# Mutations in a minibinder against an archaeal protein adenylyltransferase

Target, an archaeal protein adenylyltransferase: MDEKLQLSEEIKNKIISILVRHGIKKILVFGSYARNEATPHSDLDLIVEFPEGSTLLDHIGIEFELSEILNMKIDLLSQNGISPYIKDKIMKEAIVIYG

Starting binder: MDERKQLERLIEFLKRRKKRYKKKGLDSSPFKKLIRPLTKFAEAGAEDFLEEAAGITVDGDDDELLKNLANIAIETYTRTHGFRRFRRRRRRAR

Co-folded model of the target and the binder:
Amino acid sequence: MDEKLQLSEEIKNKIISILVRHGIKKILVFGSYARNEATPHSDLDLIVEFPEGSTLLDHIGIEFELSEILNMKIDLLSQNGISPYIKDKIMKEAIVIYG
Amino acid sequence: MDERKQLERLIEFLKRRKKRYKKKGLDSSPFKKLIRPLTKFAEAGAEDFLEEAAGITVDGDDDELLKNLANIAIETYTRTHGFRRFRRRRRRAR
């Protein structure tokens, strides 16, 4: 049975620092990290509300910046872009880590 | 070359969304249908596609995003990769 991982304060602070630099004011975690089921192979699943006027390429660039700096697989969702078919399920488990 | 790398990042972004839809039991086929032609763009096609895609904002949901990307991909492919074959097919079918 694999040991479950928690999101360290060091990693949280790096996430906050990077995303706040891009104008993001609220950050949520969902998925395995939010459910305390994360393993070393788990993606880190994040939800943010991008500043008005943010583009798809901004979104993708920020996701890859996070992945490179944290050396983790990052899945960054825009709160406005979440499919309505899955939004309720995701938001019920999401945990605010900033804002 | 930078454009090719940026297109690969977009493709990876779409693959992650597709994986999430599949994991939730949702229809992931629209992502597959978009990803497949994007992986076949030549460098010139990648540059043209990304120039148009740069205007897409994150205001819409996944359905709107996929629709916009598909329209741009079809236009770009026709213009840069399939224009001759598309034109040839139409003229033969007159």

All structures and binding outcomes described here were predicted by computation rather than measured.

## R16K, R20W and D62Q

Binder helix 1 residues R16 and R20 formed salt bridges with target E63 and D75, respectively, and helix 4 residue D62 made a backbone hydrogen bond to target G81. The predicted binding call for R16K, R20W and D62Q together was no change, so the starting binder remained the working design. K16 kept its salt bridge, Q62 touched target G81 without the hydrogen bond, and W20 traded its salt bridge for packing on target F30, I86 and I90. Gains and losses may have cancelled.

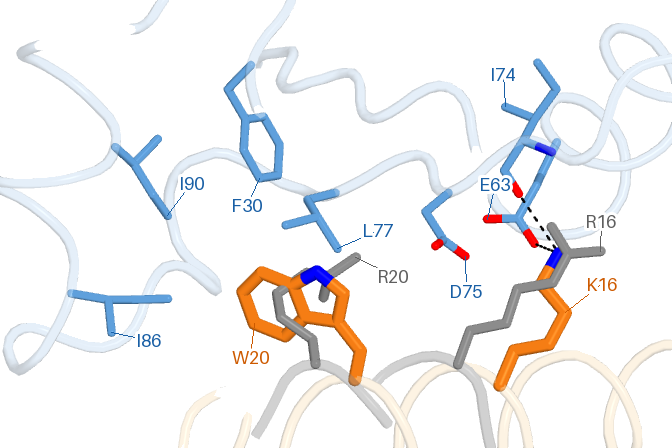
R20W and R16K near target F30, E63, D75 and L77, with old side chains gray, new ones orange and target residues blue. Dashes in these pictures mark polar contacts in a single prediction; the text goes by what most predictions agree on, which may be fewer bonds.

## R17Q

Binder R17, in helix 1, lay against target L77. On this prediction, R17Q would weaken binding. The mutant could not be placed reliably on the target, perhaps because glutamine lacks arginine's reach and charged head.

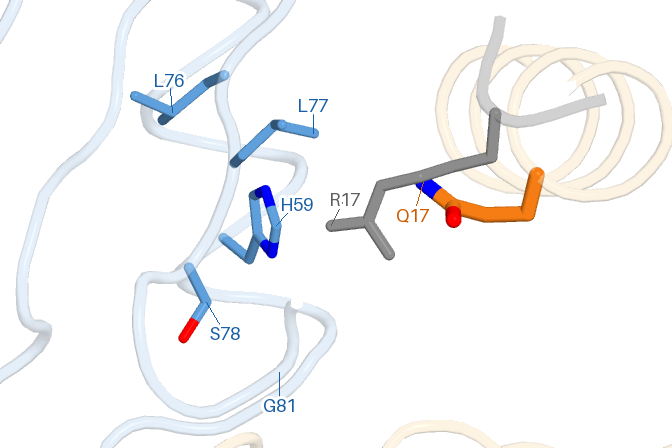
R17Q with target H59, L76 and L77.

## R17K and L65A

Binder R17 contacted target L77, and L65, in helix 4, contacted target L56. When R17K and L65A were introduced into the working design, predicted binding weakened. No dependable binding mode emerged. Lysine may not replace arginine's flat guanidinium group, and alanine offers little packing surface, but their effects were not separated.

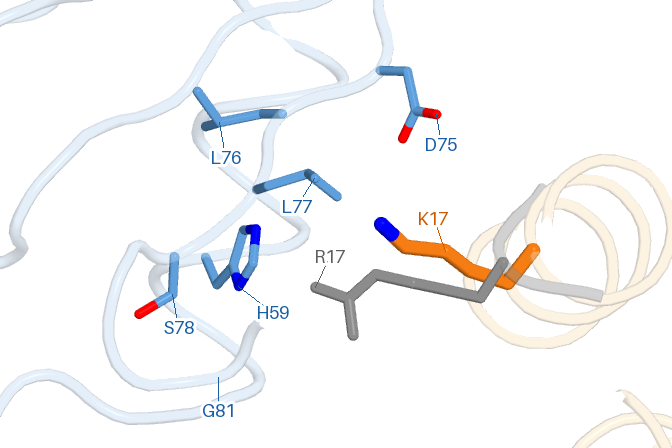
R17K, overlaid on the earlier pose, with target D75, L76 and L77.

## R17I

R17I put a branched hydrophobic residue where binder R17 had met target L77. The model output was impaired binding. The complex was again uncertain. With glutamine, lysine and isoleucine all appearing in poorer mutants, the position probably needed arginine specifically.

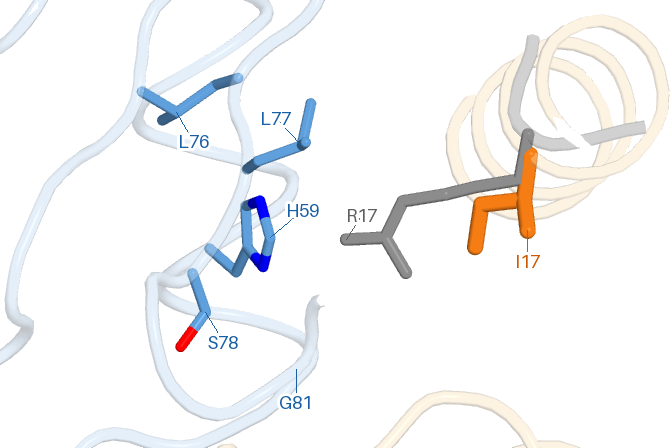
R17I with target H59, L76 and L77.

## L10E and E12R

In binder helix 1, L10 rested on target I60 and E12 on target F64. After L10E and E12R, the binder was predicted to bind more loosely. Its position on the target was unresolved. A carboxylate beside target I60 could be costly to bury, although the charge reversal at binder position 12 may also have mattered.

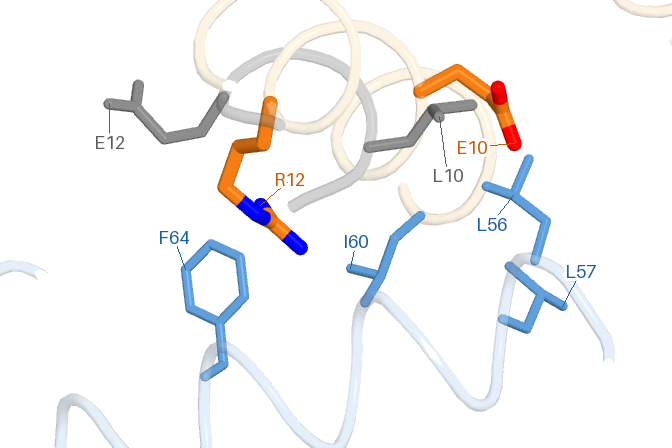
L10E and E12R, overlaid on the earlier pose, with target I60 and F64.

## R16V

Binder R16 paired with target E63 and hydrogen-bonded to the backbone of target I74. The R16V mutant was expected to bind less tightly than the working design. It yielded no trustworthy complex. Valine can form neither side-chain interaction, whereas lysine had kept both, suggesting a need for a long, positive residue.

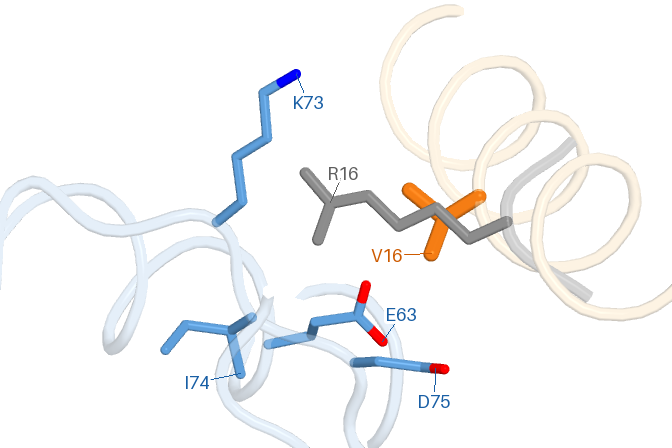
R16V with target E63, I74 and D75.

## K24Y and D63E

Binder K24, in helix 1, touched target I86, while D63, in helix 4, had no consistent target contact. The computed call for K24Y with D63E was a large gain, and this mutant became the working design. Y24 spread across target I86, K89 and I90, while E63 of the binder still made no stable contact. An aromatic ring covering this largely nonpolar helical surface was the likelier cause, though neither mutation was tested alone.

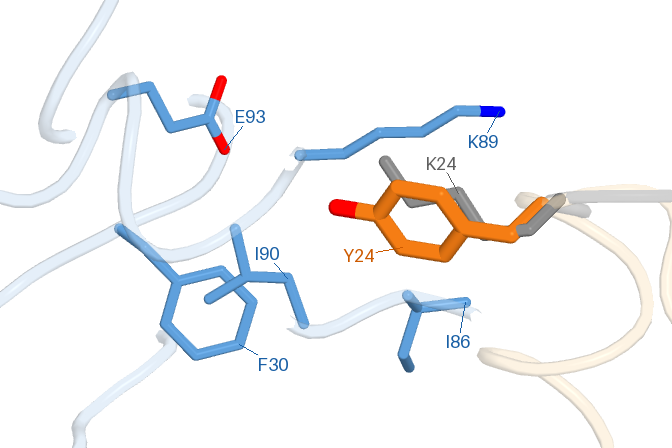
K24Y with target I86, K89 and I90.

## V58L

Binder loop residue V58 packed against target F50, S54, T55 and H59, with a backbone hydrogen bond to target S54. On this prediction, V58L would strengthen binding, and it was carried forward. L58 retained those interactions and also reached target L56, probably filling the site better. Contacts shifted elsewhere too: binder R20 gained target F30 and a salt bridge to target D45, while binder R16 lost its hydrogen bond to target I74.

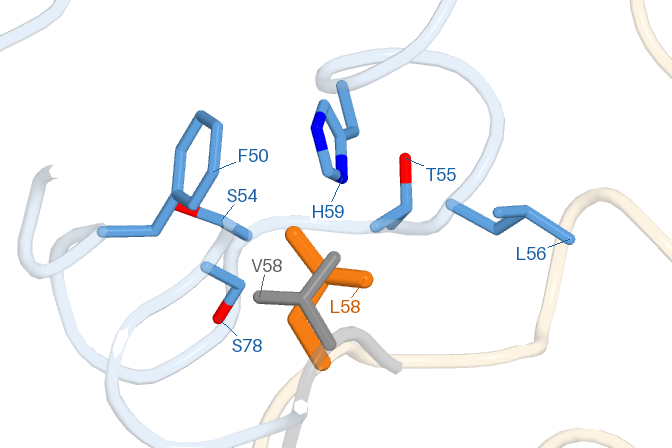
V58L with target F50, S54, T55, L56 and H59.

## A44E

Binder A44, in helix 3, made no lasting contact with the target. When A44E was introduced, predicted binding was essentially unchanged, and the mutation was not kept. E44 also stayed clear of the target, which probably made its charge unimportant.

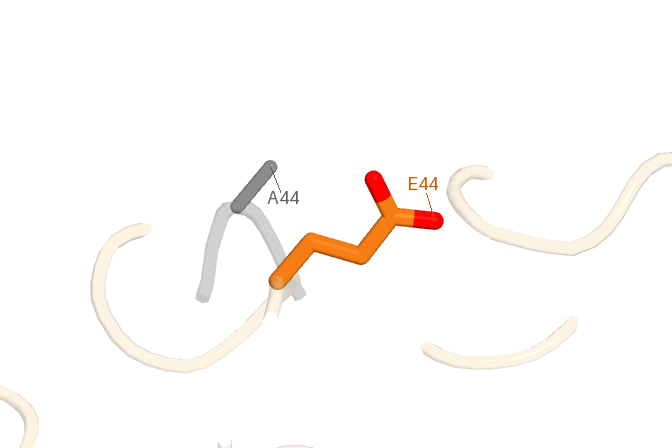
A44E, with no target residue close enough to be drawn.

## D48E, D62E and T80N

Binder D62 packed and hydrogen-bonded against target G81, whereas D48 in helix 3 and T80 in helix 4 had no regular target partners. The model indicated impaired binding for D48E, D62E and T80N together. E62 kept the backbone hydrogen bond but lost the packing, and the other two positions still lacked contacts. Binder Y21 also lost its hold on target I82 and S83. Disturbance along this target loop may explain the decline, which could not be assigned to one mutation.

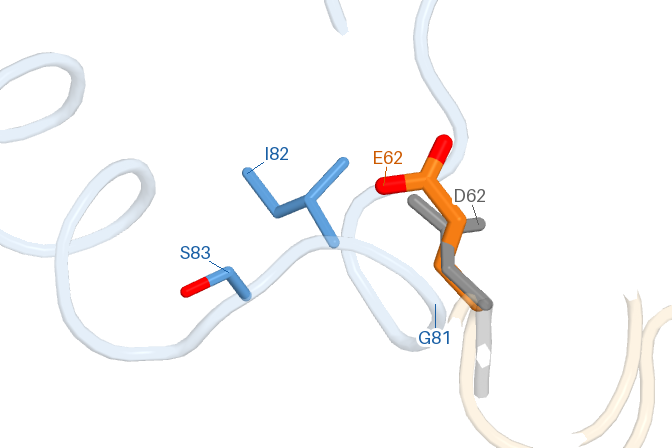
D62E with target G81, I82 and S83.

## R9K, F13D and R16I

Along binder helix 1, R9 touched target F64, F13 covered target L56, H59 and I60, and R16 paired with target E63. After R9K, F13D and R16I, the binder was predicted to bind far more loosely. No credible arrangement was found. Aspartate would bring charge to a hydrophobic patch, and isoleucine, like valine, cannot form a salt bridge, so both plausibly contributed.

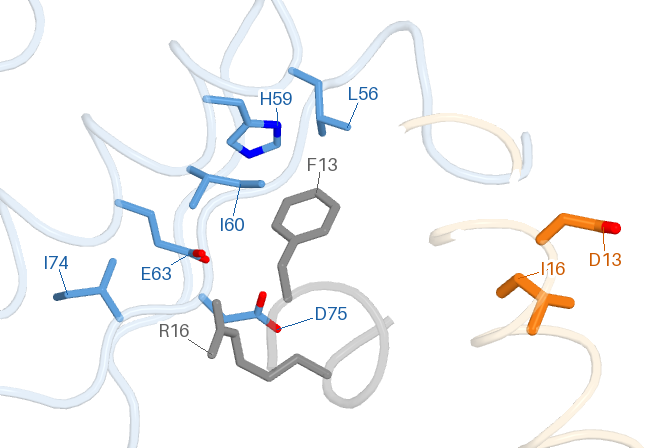
F13D and R16I, overlaid on the earlier pose, with target L56, H59, I60 and E63.

## Y21M

Binder Y21, in helix 1, lay on target I82, S83 and I86 and hydrogen-bonded to the S83 backbone. The Y21M mutant was expected to bind much less tightly than the working design. M21 only grazed target I86, binder R17 lost target L77, and binder R20 lost its salt bridge to target D45. Tyrosine's ring and hydroxyl probably anchored this stretch of helix in a way that flexible methionine could not.

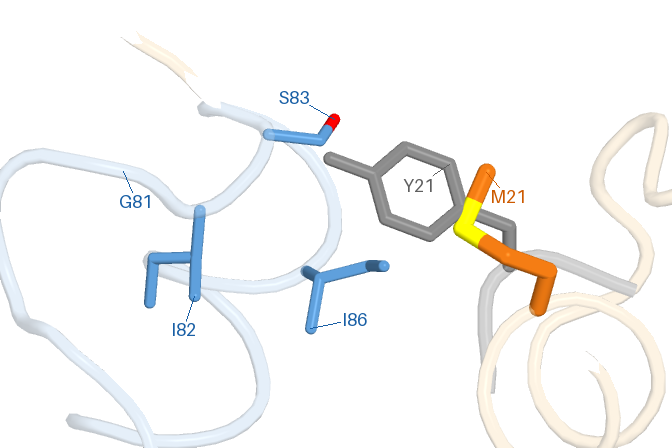
Y21M with target I82, S83 and I86.

## F13Y, L50I and L65I

Binder F13 covered target L56, H59 and I60, L50 in helix 3 brushed target L57, and L65 met target L56. The predicted call for F13Y, L50I and L65I was a gain, and all three entered the working design. Each new residue kept its predecessor's partners, and binder Y24 added target Y85. A subtly better fit was possible, but the contacts did not clearly explain the gain or single out a mutation.

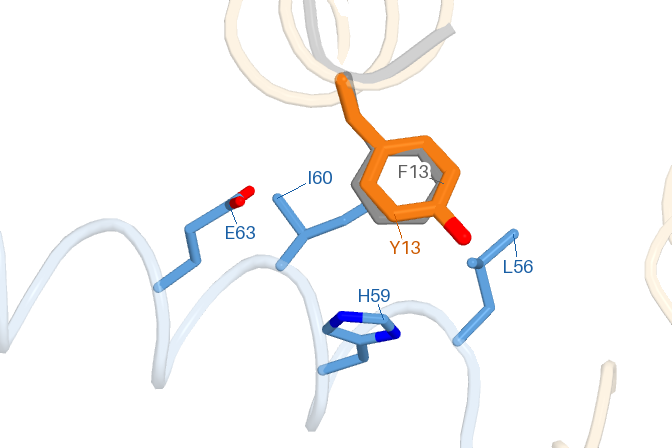
F13Y with target L56, H59, I60 and E63.

## T78K

Binder T78, in helix 4, had no persistent target contact. On this prediction, T78K would make no difference to binding, and it was not retained. K78 likewise found no partner, consistent with a position outside the interface.

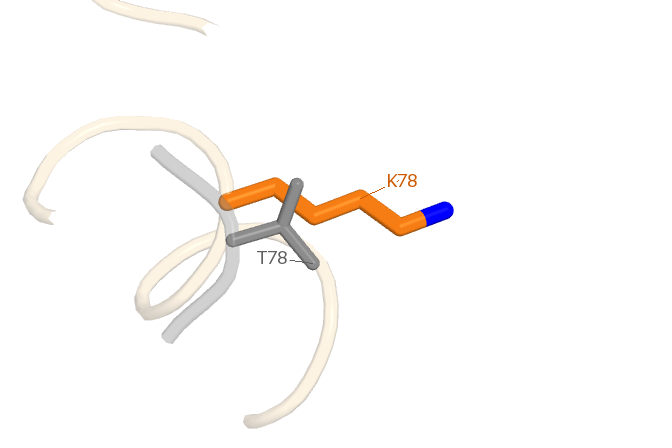
T78K, with no target residue within drawing range.

## S28T and L69V

Binder S28, in helix 2, did not regularly touch the target, while L69, in helix 4, packed against target L56. When S28T and L69V were introduced, modelled binding weakened. T28 remained out of contact, and V69 scarcely reached target L56. The shorter valine probably loosened this packing, although S28T could not be excluded as a cause.

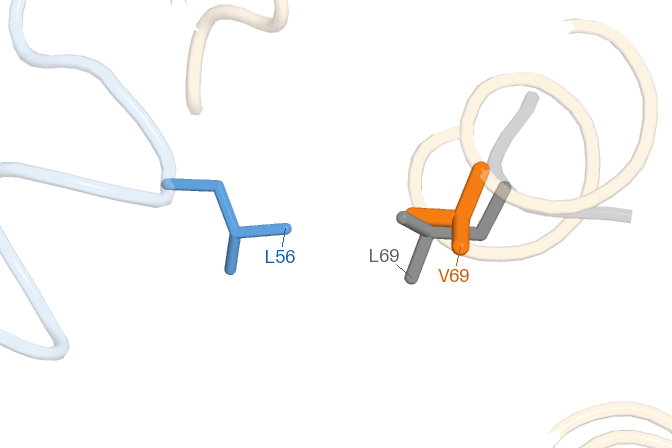
L69V with target L56.

## K40D

Binder K40, in helix 2, lacked a stable target contact. The model output for K40D was unaltered binding, and the working design stood. D40 made no contact either, so the reversed charge was probably too remote to matter.

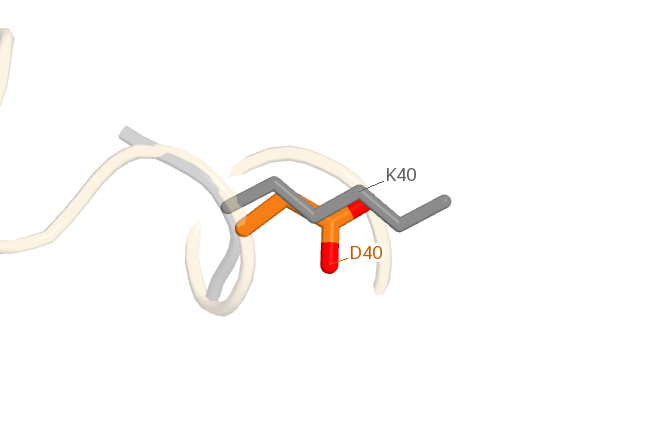
K40D, with no target residue near enough to be shown.

## Final design and target preferences

The best design carried F13Y, K24Y, L50I, V58L, D63E and L65I. Its interface was modelled with confidence, and its predicted binding was far better than that of the starting binder.

Final binder: MDERKQLERLIEYLKRRKKRYKKYGLDSSPFKKLIRPLTKFAEAGAEDFIEEAAGITLDGDDEEILKNLANIAIETYTRTHGFRRFRRRRRRAR

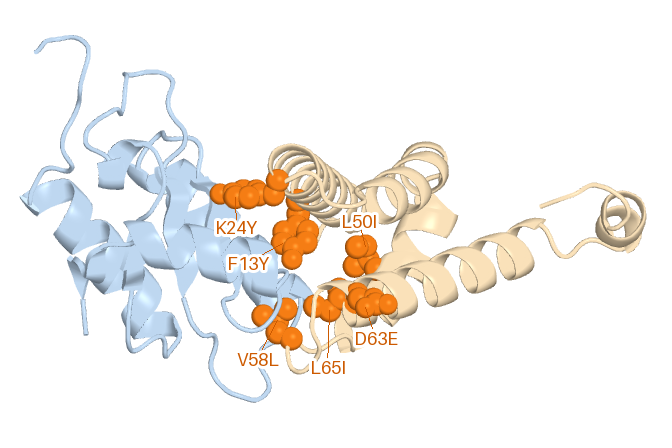
The final complex, with the target pale blue, the binder pale orange and side chains differing from the start as orange spheres.

The predictions favored hydrophobic cover around target L56, H59 and I60: an aromatic ring at binder position 13, leucine at 10, 58 and 69, and isoleucine or leucine at 65. The backbones of binder I56, L58 and D62 secured the fit through hydrogen bonds to target L56, S54 and G81, respectively. Tyrosines at binder positions 21 and 24 suited the target surface from I82 to K89, with the clearest evidence for 21.

Between these patches, the models favored long, positive side chains facing the target's acidic residues. Binder position 16 needed arginine or lysine for target E63. Position 17 needed arginine, which in the final complex paired with target D75 and hydrogen-bonded to the target L76 backbone. Binder R20 bridged target D45 and D75, although an earlier mutant had tolerated tryptophan there.

The predictions argued against replacing binder R17 or Y21 and against removing the charge at 16. On evidence from combined mutations only, they also disfavored acidic residues at binder positions 10 and 13 and smaller side chains at 65 and 69. Changing the charge at binder positions 40, 44 or 78, away from the interface, offered no predicted benefit.